# Editing a minibinder against a nucleotidyl transferase domain

How does a small protein grip a surface where greasy side chains sit among charged ones? Nonpolar groups favor burial, while charges and exposed backbone need either water or a suitable partner. This site, on a polymerase nucleotidyl transferase domain-containing protein from Thermoprotei, presents that mixture across helices, strands and loops.

Target sequence: MEELRKLPEKLKSYNVRLLIIFGSTARGDYTEESDIDILVVADSFPSDPREAYEIVKREVDPRVEPTCFSTTTYLKKLESGSPFLMETLEDGKVIYADPEFMEKALTILKEVRKKWDRRGKVWEERVSQ

Starting minibinder, 79 residues: PLSELERELYEAIARLLRAEGLPASADSVEAVLESGEPIEFDPERDAFVVTIGTRRVTFAKNAFKGKNARRFRRFVAAR

Predicted structure:
């Protein structure tokens, strides 16, 4: 936990906007051998997710598995209704968030939820009212 | 006809639907298999799309773990 709280400072040149723990760790139903899944969103991450992954991977404990987005890509996919991104916002444990970025993300989530119904991991398009 | 990979994926999807309390009876699995509709991937949403009767359900590409996660990754890579 404290190691992850330091990650935005370790990556300050990339300008981290959001850091979320998700998956089984966030729900508290993991085993001791489970990976720790994190979502990291930063302004200057490269668009190639393999490169962004490596940037974060070298700065964290080996059990940590990062999923990385630039802020531009994150907002675009969230607006499109990415189930993964919506689930991390709804279920995840926020470790760090830039307040303005978080407000923008939650506003988008609220609008997208008007279009998509969620039951667990399954999403279905809502019929308009 | 469905490949062995596709059949295994549809069975995993049926289990997911049942686990989430959706109407995923044996009829639902058979409806998916009989429809002939391929499993689709929506890159804008990073979501798999499956048609069951008249319903379209979606889920994240990482909704599965273990061997099913590998099967889905192989399926996407083959497209």

Every structure and outcome here reflects how a prediction model sees the interface, with nothing measured in a lab. Each candidate edits the binder's parent sequence, the best design so far, and its edits carry forward only if the modelled interface improves.

## Candidate 1: V57I and T58M

In the binder's third strand, V57 rests against target V122 and E124, while T58 hydrogen-bonds to the backbone of target W123. With both edited, the modelled interface improves, giving a new parent sequence.

M58 keeps the backbone pairing and nestles against target P83, W116 and W123, while I57 touches E124. Binder R56 gains contacts with target W116 and E125, as binder R45 leaves P83 and W116. Methionine plausibly suits this nonpolar patch, though neither edit is tested alone.

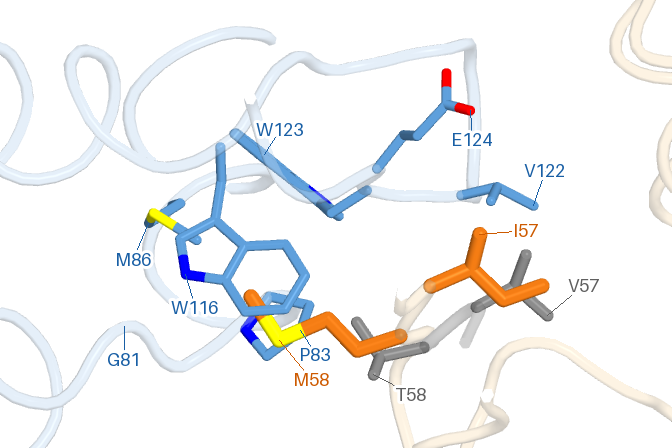
T58M and V57I near target P83, W116, W123 and E124, with old side chains gray, new ones orange and target residues blue. Throughout, dashed lines are the polar contacts of just the one model drawn; the description keeps to bonds found in a majority of the models.

## Candidate 2: R45H, D46W and A60N

Binder loop residue R45 lies against target S80 and G81, hydrogen-bonding to the S80 backbone. On the binder's strands, D46 grazes target K77 and A60 meets P83 and F84. The modelled interface deteriorates sharply.

H45 lacks the S80 bond, W46 reaches target T67 and F84, and N60 trades P83 for a hydrogen bond to target E87. These new contacts may not compensate for losing the arginine.

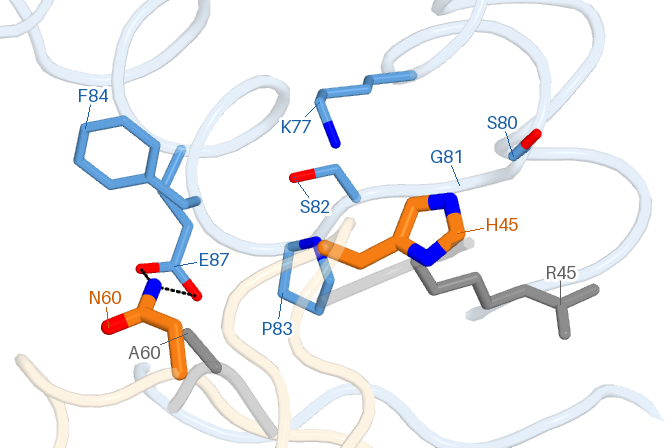
R45H and A60N beside target S80, S82, F84 and E87.

## Candidate 3: A26R and R73N

Neither A26, in the binder's second helix, nor R73, in its third, has a steady target contact. Here the modelled interface improves, and both edits join the parent sequence.

The new residues also make no lasting contact, but the first helix engages differently: binder L5 and E8 meet target K121, while L16 and L17 leave target V122. The effect is presumably indirect, and the contacts do not explain it.

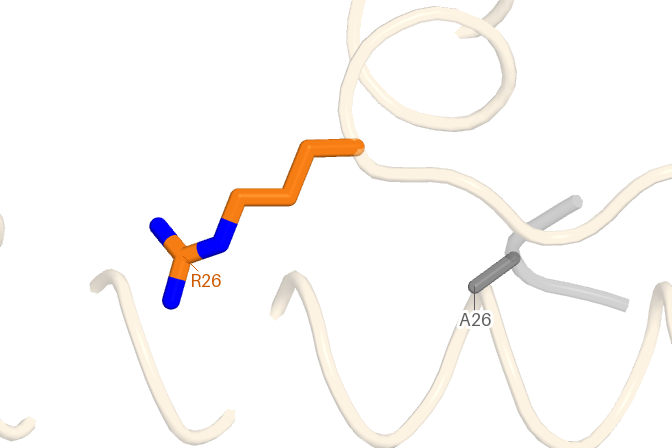
A26R, with the old binder laid onto the new pose and no target residue near enough to draw.

## Candidate 4: L5N, E8Q and V76A

In the binder's first helix, L5 touches target K121 and E8 hydrogen-bonds to that lysine's backbone. V76, in the third helix, has no steady target partner. The modelled interface improves, so all three edits carry forward.

N5 still touches K121, Q8 only brushes target R119 and V122, and A76 remains uninvolved. Binder A12 replaces L16 against target E124. The helix may sit more favorably, but no single edit can claim the gain.

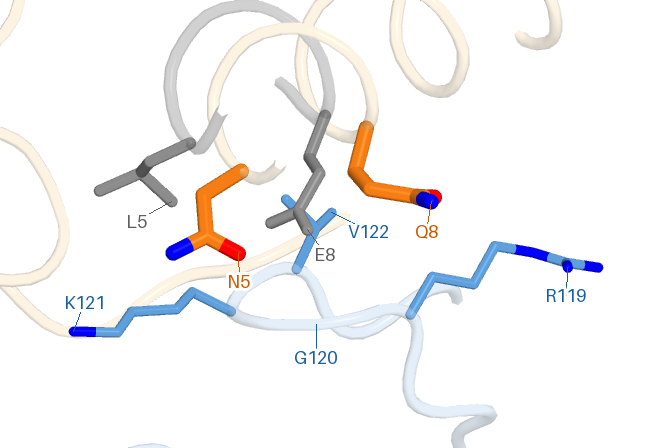
E8Q and L5N near target R119, G120, K121 and V122.

## Candidate 5: L9G and E44D

L9, in the binder's first helix, leans on target V122, and loop residue E44 skims target K76, K77 and S80. This pair makes the modelled interface deteriorate badly.

G9 hardly reaches V122, D44 stays peripheral, and binder A12 loses target E124. Glycine's flexibility may unsettle the helix, although a cost from the aspartate cannot be excluded.

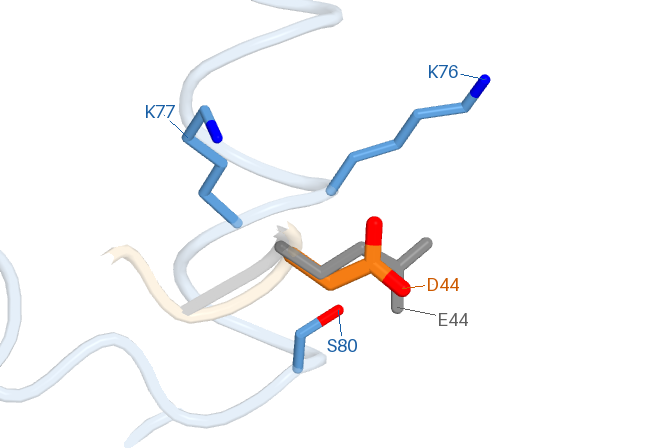
E44D beside target K76, K77 and S80.

## Candidate 6: R45V and I57K

Binder R45 hydrogen-bonds to target S80 through its side chain and to S82 through its backbone. I57 lies against target V122 and E124. The modelled interface deteriorates by a wide margin.

V45 touches the same stretch without those bonds, while K57 keeps its neighbors and adds a salt bridge to E124. Valine's side chain cannot donate a hydrogen bond, a possible cost alongside placing lysine's charge near nonpolar V122.

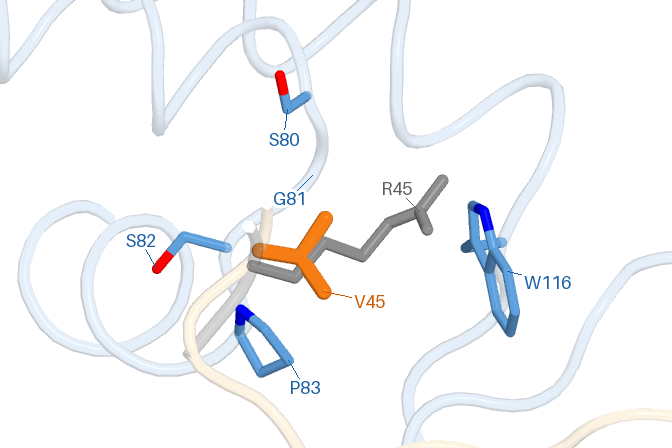
R45V against target S80, G81 and S82.

## Candidate 7: N5A and I57L

Binder N5 contacts target K121, and I57 contacts target V122 and E124. The modelled interface is essentially unchanged, so the parent sequence stays.

A5 and L57 retain the same partners. Leucine is an isomer of isoleucine, and the different branching seems to matter little here.

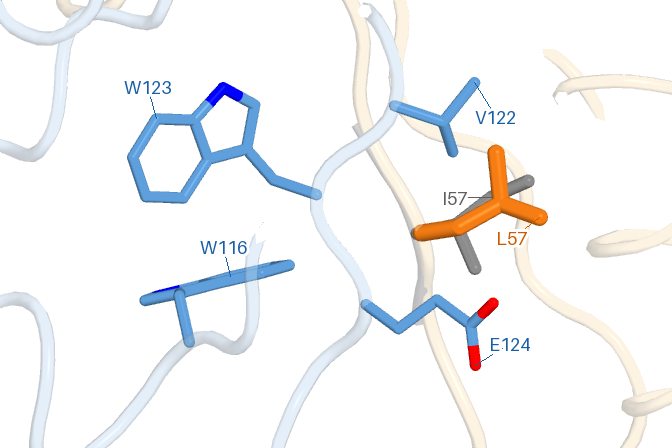
I57L near target V122, W123 and E124.

## Candidate 8: R15Y and R45W

R15, in the binder's first helix, forms a salt bridge with target E124 but sits near the like charge of target R119. R45 holds the target backbone at S80. With aromatics at both positions, the modelled interface deteriorates severely.

Y15 has no steady contact. W45 hydrogen-bonds to S80, but no longer to its backbone, and loses G81 and S82. Binder D46 also loses a salt bridge to target K77. A bulky ring may fit this loop poorly, though the edits' effects cannot be separated.

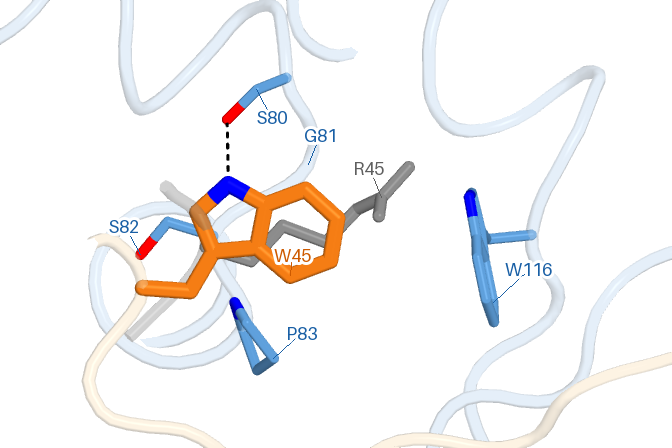
R45W beside target S80, G81, S82 and P83.

## Candidate 9: L9M and R55G

Binder L9 meets target V122, while R55, in the third strand, rests on target V127. The modelled interface holds about level.

M9 only grazes V122, and G55 has no stable contact. Neither original contact appears essential, which suggests that the L9G candidate suffers from more than a lighter touch on V122.

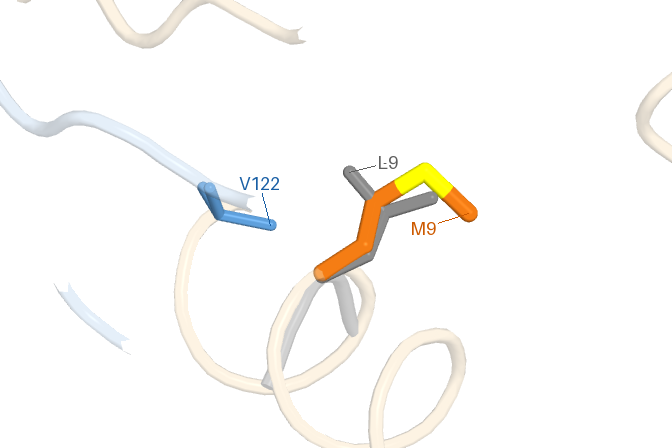
L9M next to target V122.

## Candidate 10: A12L and R15A

Both first-helix residues engage target E124, A12 by close contact and R15 by its salt bridge. Replacing them leaves the modelled interface much as it was.

L12 reaches target R119 and V122, while A15 makes no steady contact. Losing the salt bridge may be offset by the new packing or by relief of repulsion from R119.

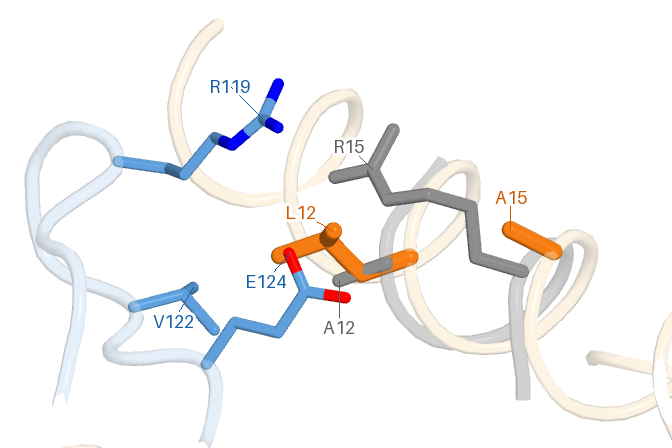
A12L and R15A near target R119, V122 and E124.

## Candidate 11: Q8E and I57V

These edits restore starting residues where binder Q8 brushes target R119 and V122, and I57 touches V122 and E124. The modelled interface shows no clear change.

E8 sits more closely against R119 and V122, while V57 keeps only E124. This hints, without proving it, that T58M matters more than V57I in the first candidate.

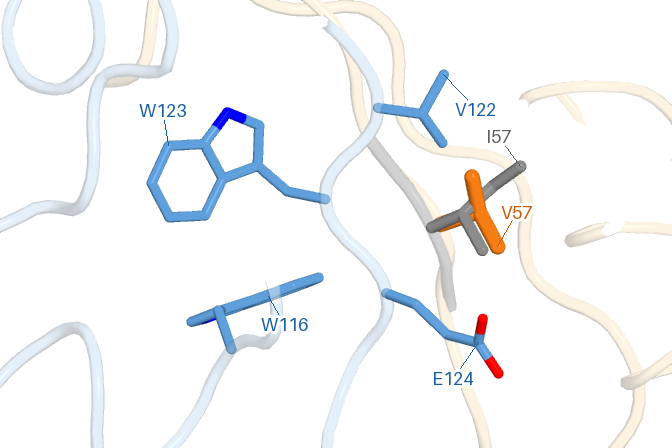
I57V beside target V122, W123 and E124.

## Candidate 12: R45E, F59R and A60V

Binder R45 grips the target around S80. In the third strand, F59 lightly contacts target P83 and K121, and A60 sits against F84. The modelled interface deteriorates drastically.

The binder cannot be placed reliably, so there are no new contacts to interpret. Reversing one charge and putting another in place of a phenylalanine could disturb either docking or the binder's fold.

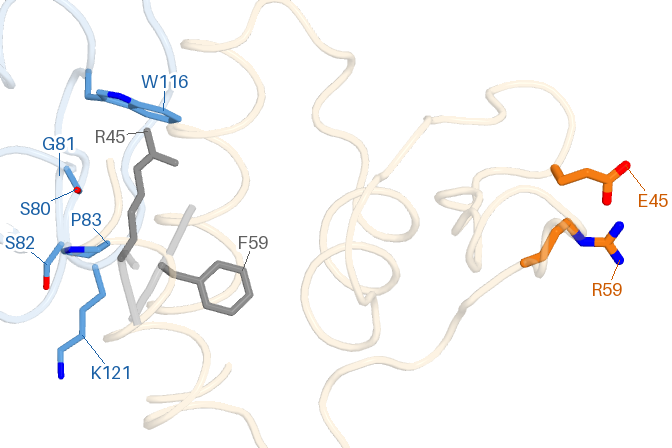
R45E and F59R, with the variant laid onto the earlier design's pose, near target S80, P83 and K121.

## Candidate 13: N5D, R15K and R55L

Binder N5 touches target K121, R15 pairs with target E124, and R55 lies on target V127. Little changes in the modelled interface.

D5 adds a salt bridge to K121, while K15 and L55 reproduce their predecessors' contacts. The new ion pair may bring little because water competes for both charges.

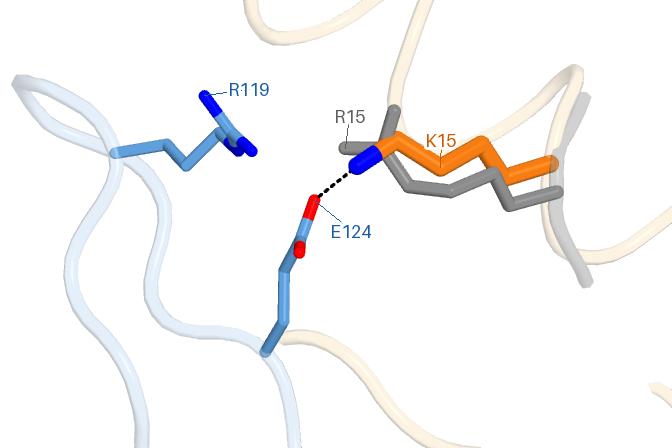
R15K near target R119 and E124.

## Candidate 14: E44I and F59I

Both binder residues make only glancing contact, E44 with target K76, K77 and S80, and F59 with target P83 and K121. The modelled interface deteriorates.

The I44 backbone hydrogen-bonds to K77, and I59 meets target V122 as binder L9 leaves it. The phenylalanine may help support the binder's shape, but the contacts give no clear cause.

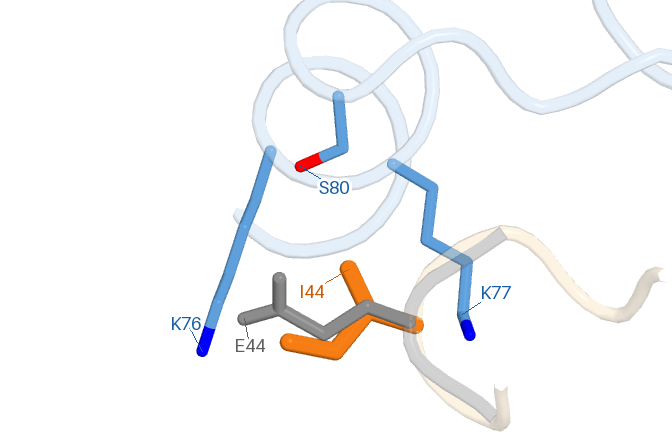
E44I alongside target K76, K77 and S80.

## Candidate 15: E44H and M58G

Binder E44 sits at the rim near target K77, while M58 covers target P83, W116 and W123. After these edits, the modelled interface deteriorates steeply.

H44 remains marginal. G58 keeps the backbone bond to W123 but loses all of methionine's packing. Uncovering that patch and loosening the strand with glycine are both plausible causes.

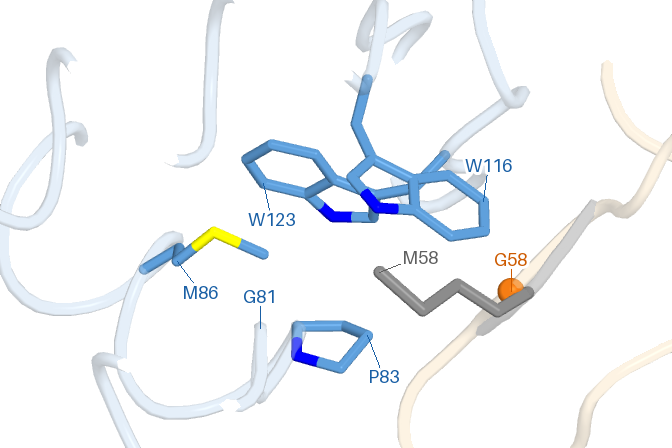
M58G facing target P83, M86, W116 and W123.

## Candidate 16: E44Q and I57M

Binder E44 skims target K76, K77 and S80, and I57 rests on V122 and E124. The modelled interface comes out about the same.

Q44 stays at the rim, and M57 keeps both partners. Position 44 apparently needs no negative charge, and position 57 seems to accept varied nonpolar shapes.

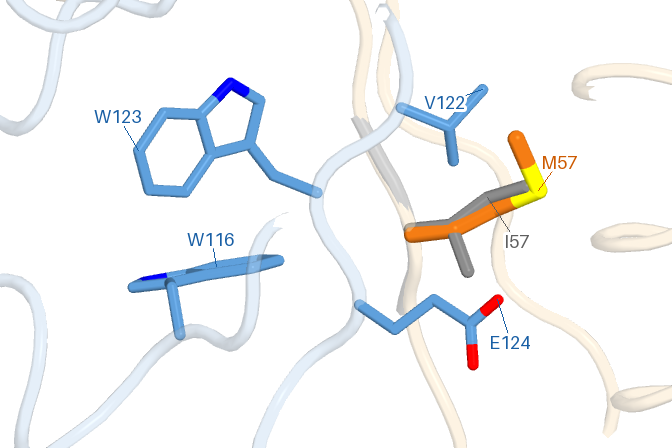
I57M near target V122, W123 and E124.

## Candidate 17: E44D, M58A and F64L

Binder loop residues E44 and F64 make faint contact around target K77 and V122, respectively, while M58 occupies the proline and tryptophan patch. With all three replaced, the modelled interface deteriorates.

A58 retains the backbone bond and touches target W116, but no longer covers P83 or W123. D44 remains peripheral, and L64 has no steady contact. Alanine is probably too short, though the other edits may contribute.

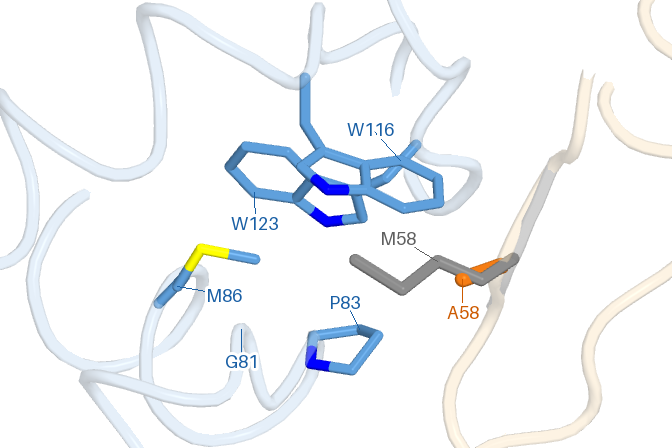
M58A facing target P83, W116 and W123.

## Candidate 18: N5A, Q8E and E44N

Binder N5 touches target K121, Q8 brushes R119 and V122, and E44 grazes the target around K77. The modelled interface neither improves nor deteriorates appreciably.

A5 keeps the K121 contact, E8 hydrogen-bonds to that residue's backbone, and N44 stays marginal. These edge positions appear to tolerate modest changes.

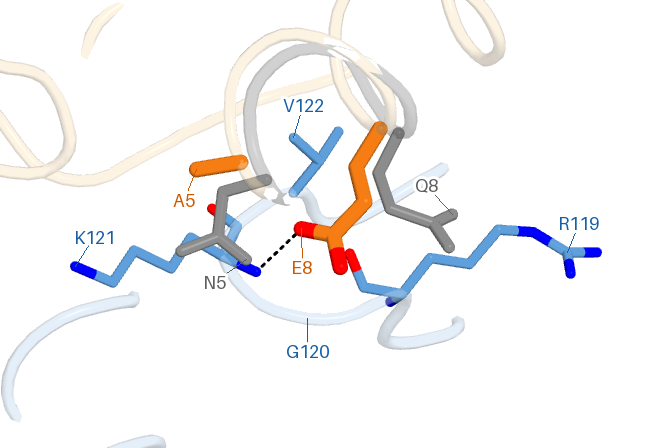
Q8E and N5A beside target R119, G120, K121 and V122.

## Candidate 19: R45E and M58L

Binder R45 bonds to the backbone of target S80, and M58 spans target P83, W116 and W123. The modelled interface deteriorates greatly.

E45 hydrogen-bonds to S80, though not to its backbone, and loses G81 and S82. L58 keeps P83, W116 and the backbone pairing, but no longer presses against W123. Binder P43 and D46 also lose their bonds to target K77. The charge reversal may displace the loop, and leucine's shorter reach could add to the cost.

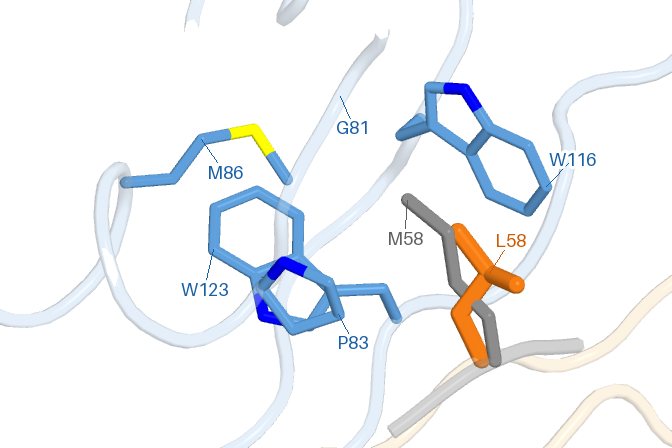
M58L near target P83, W116 and W123.

## The final design

The best design is candidate 4, which carries L5N, E8Q, A26R, V57I, T58M, R73N and V76A. Its modelled interface improves greatly on the start and is predicted with confidence.

Final sequence: PLSENERQLYEAIARLLRAEGLPASRDSVEAVLESGEPIEFDPERDAFVVTIGTRRIMFAKNAFKGKNARRFNRFAAAR

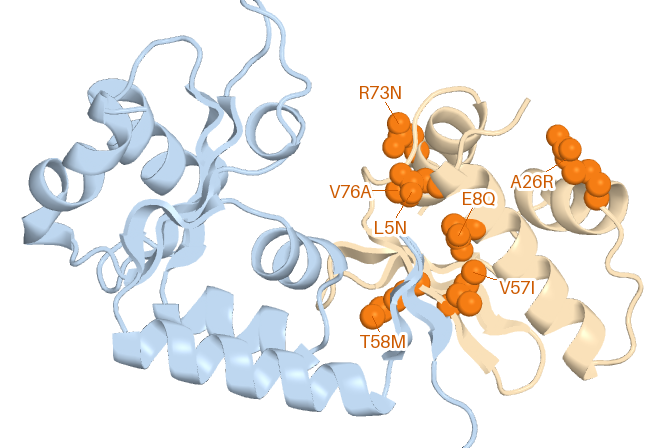
The whole final complex, with the target pale blue, the binder pale orange and side chains that differ from the start as orange spheres.

## What this target wants from a binder

The predictions favor a binder strand that pairs backbone to backbone with the target, position 58 with W123 and position 56 with E125. Arginine at 56 adds a salt bridge to E125. At 58, a long, flexible nonpolar side chain, here methionine, covers target P83, W116 and W123. Position 57 accepts isoleucine, leucine, valine or methionine, and a small alanine at 60 sits against target F84.

They also favor arginine at binder position 45, hydrogen-bonded to the backbone of target S80, with binder P43 and D46 holding target K77 nearby. Every candidate that replaces R45 fares far worse, although each carries other edits too. Binder positions 5, 8, 12, 15 and 55 are more forgiving, and extra salt bridges at the edges bring no clear predicted gain.

The changes to avoid, inferred from edits made in combination, are replacing R45, shortening M58, removing the aromatic ring of F59 and putting glycine at position 9 in the binder's first helix.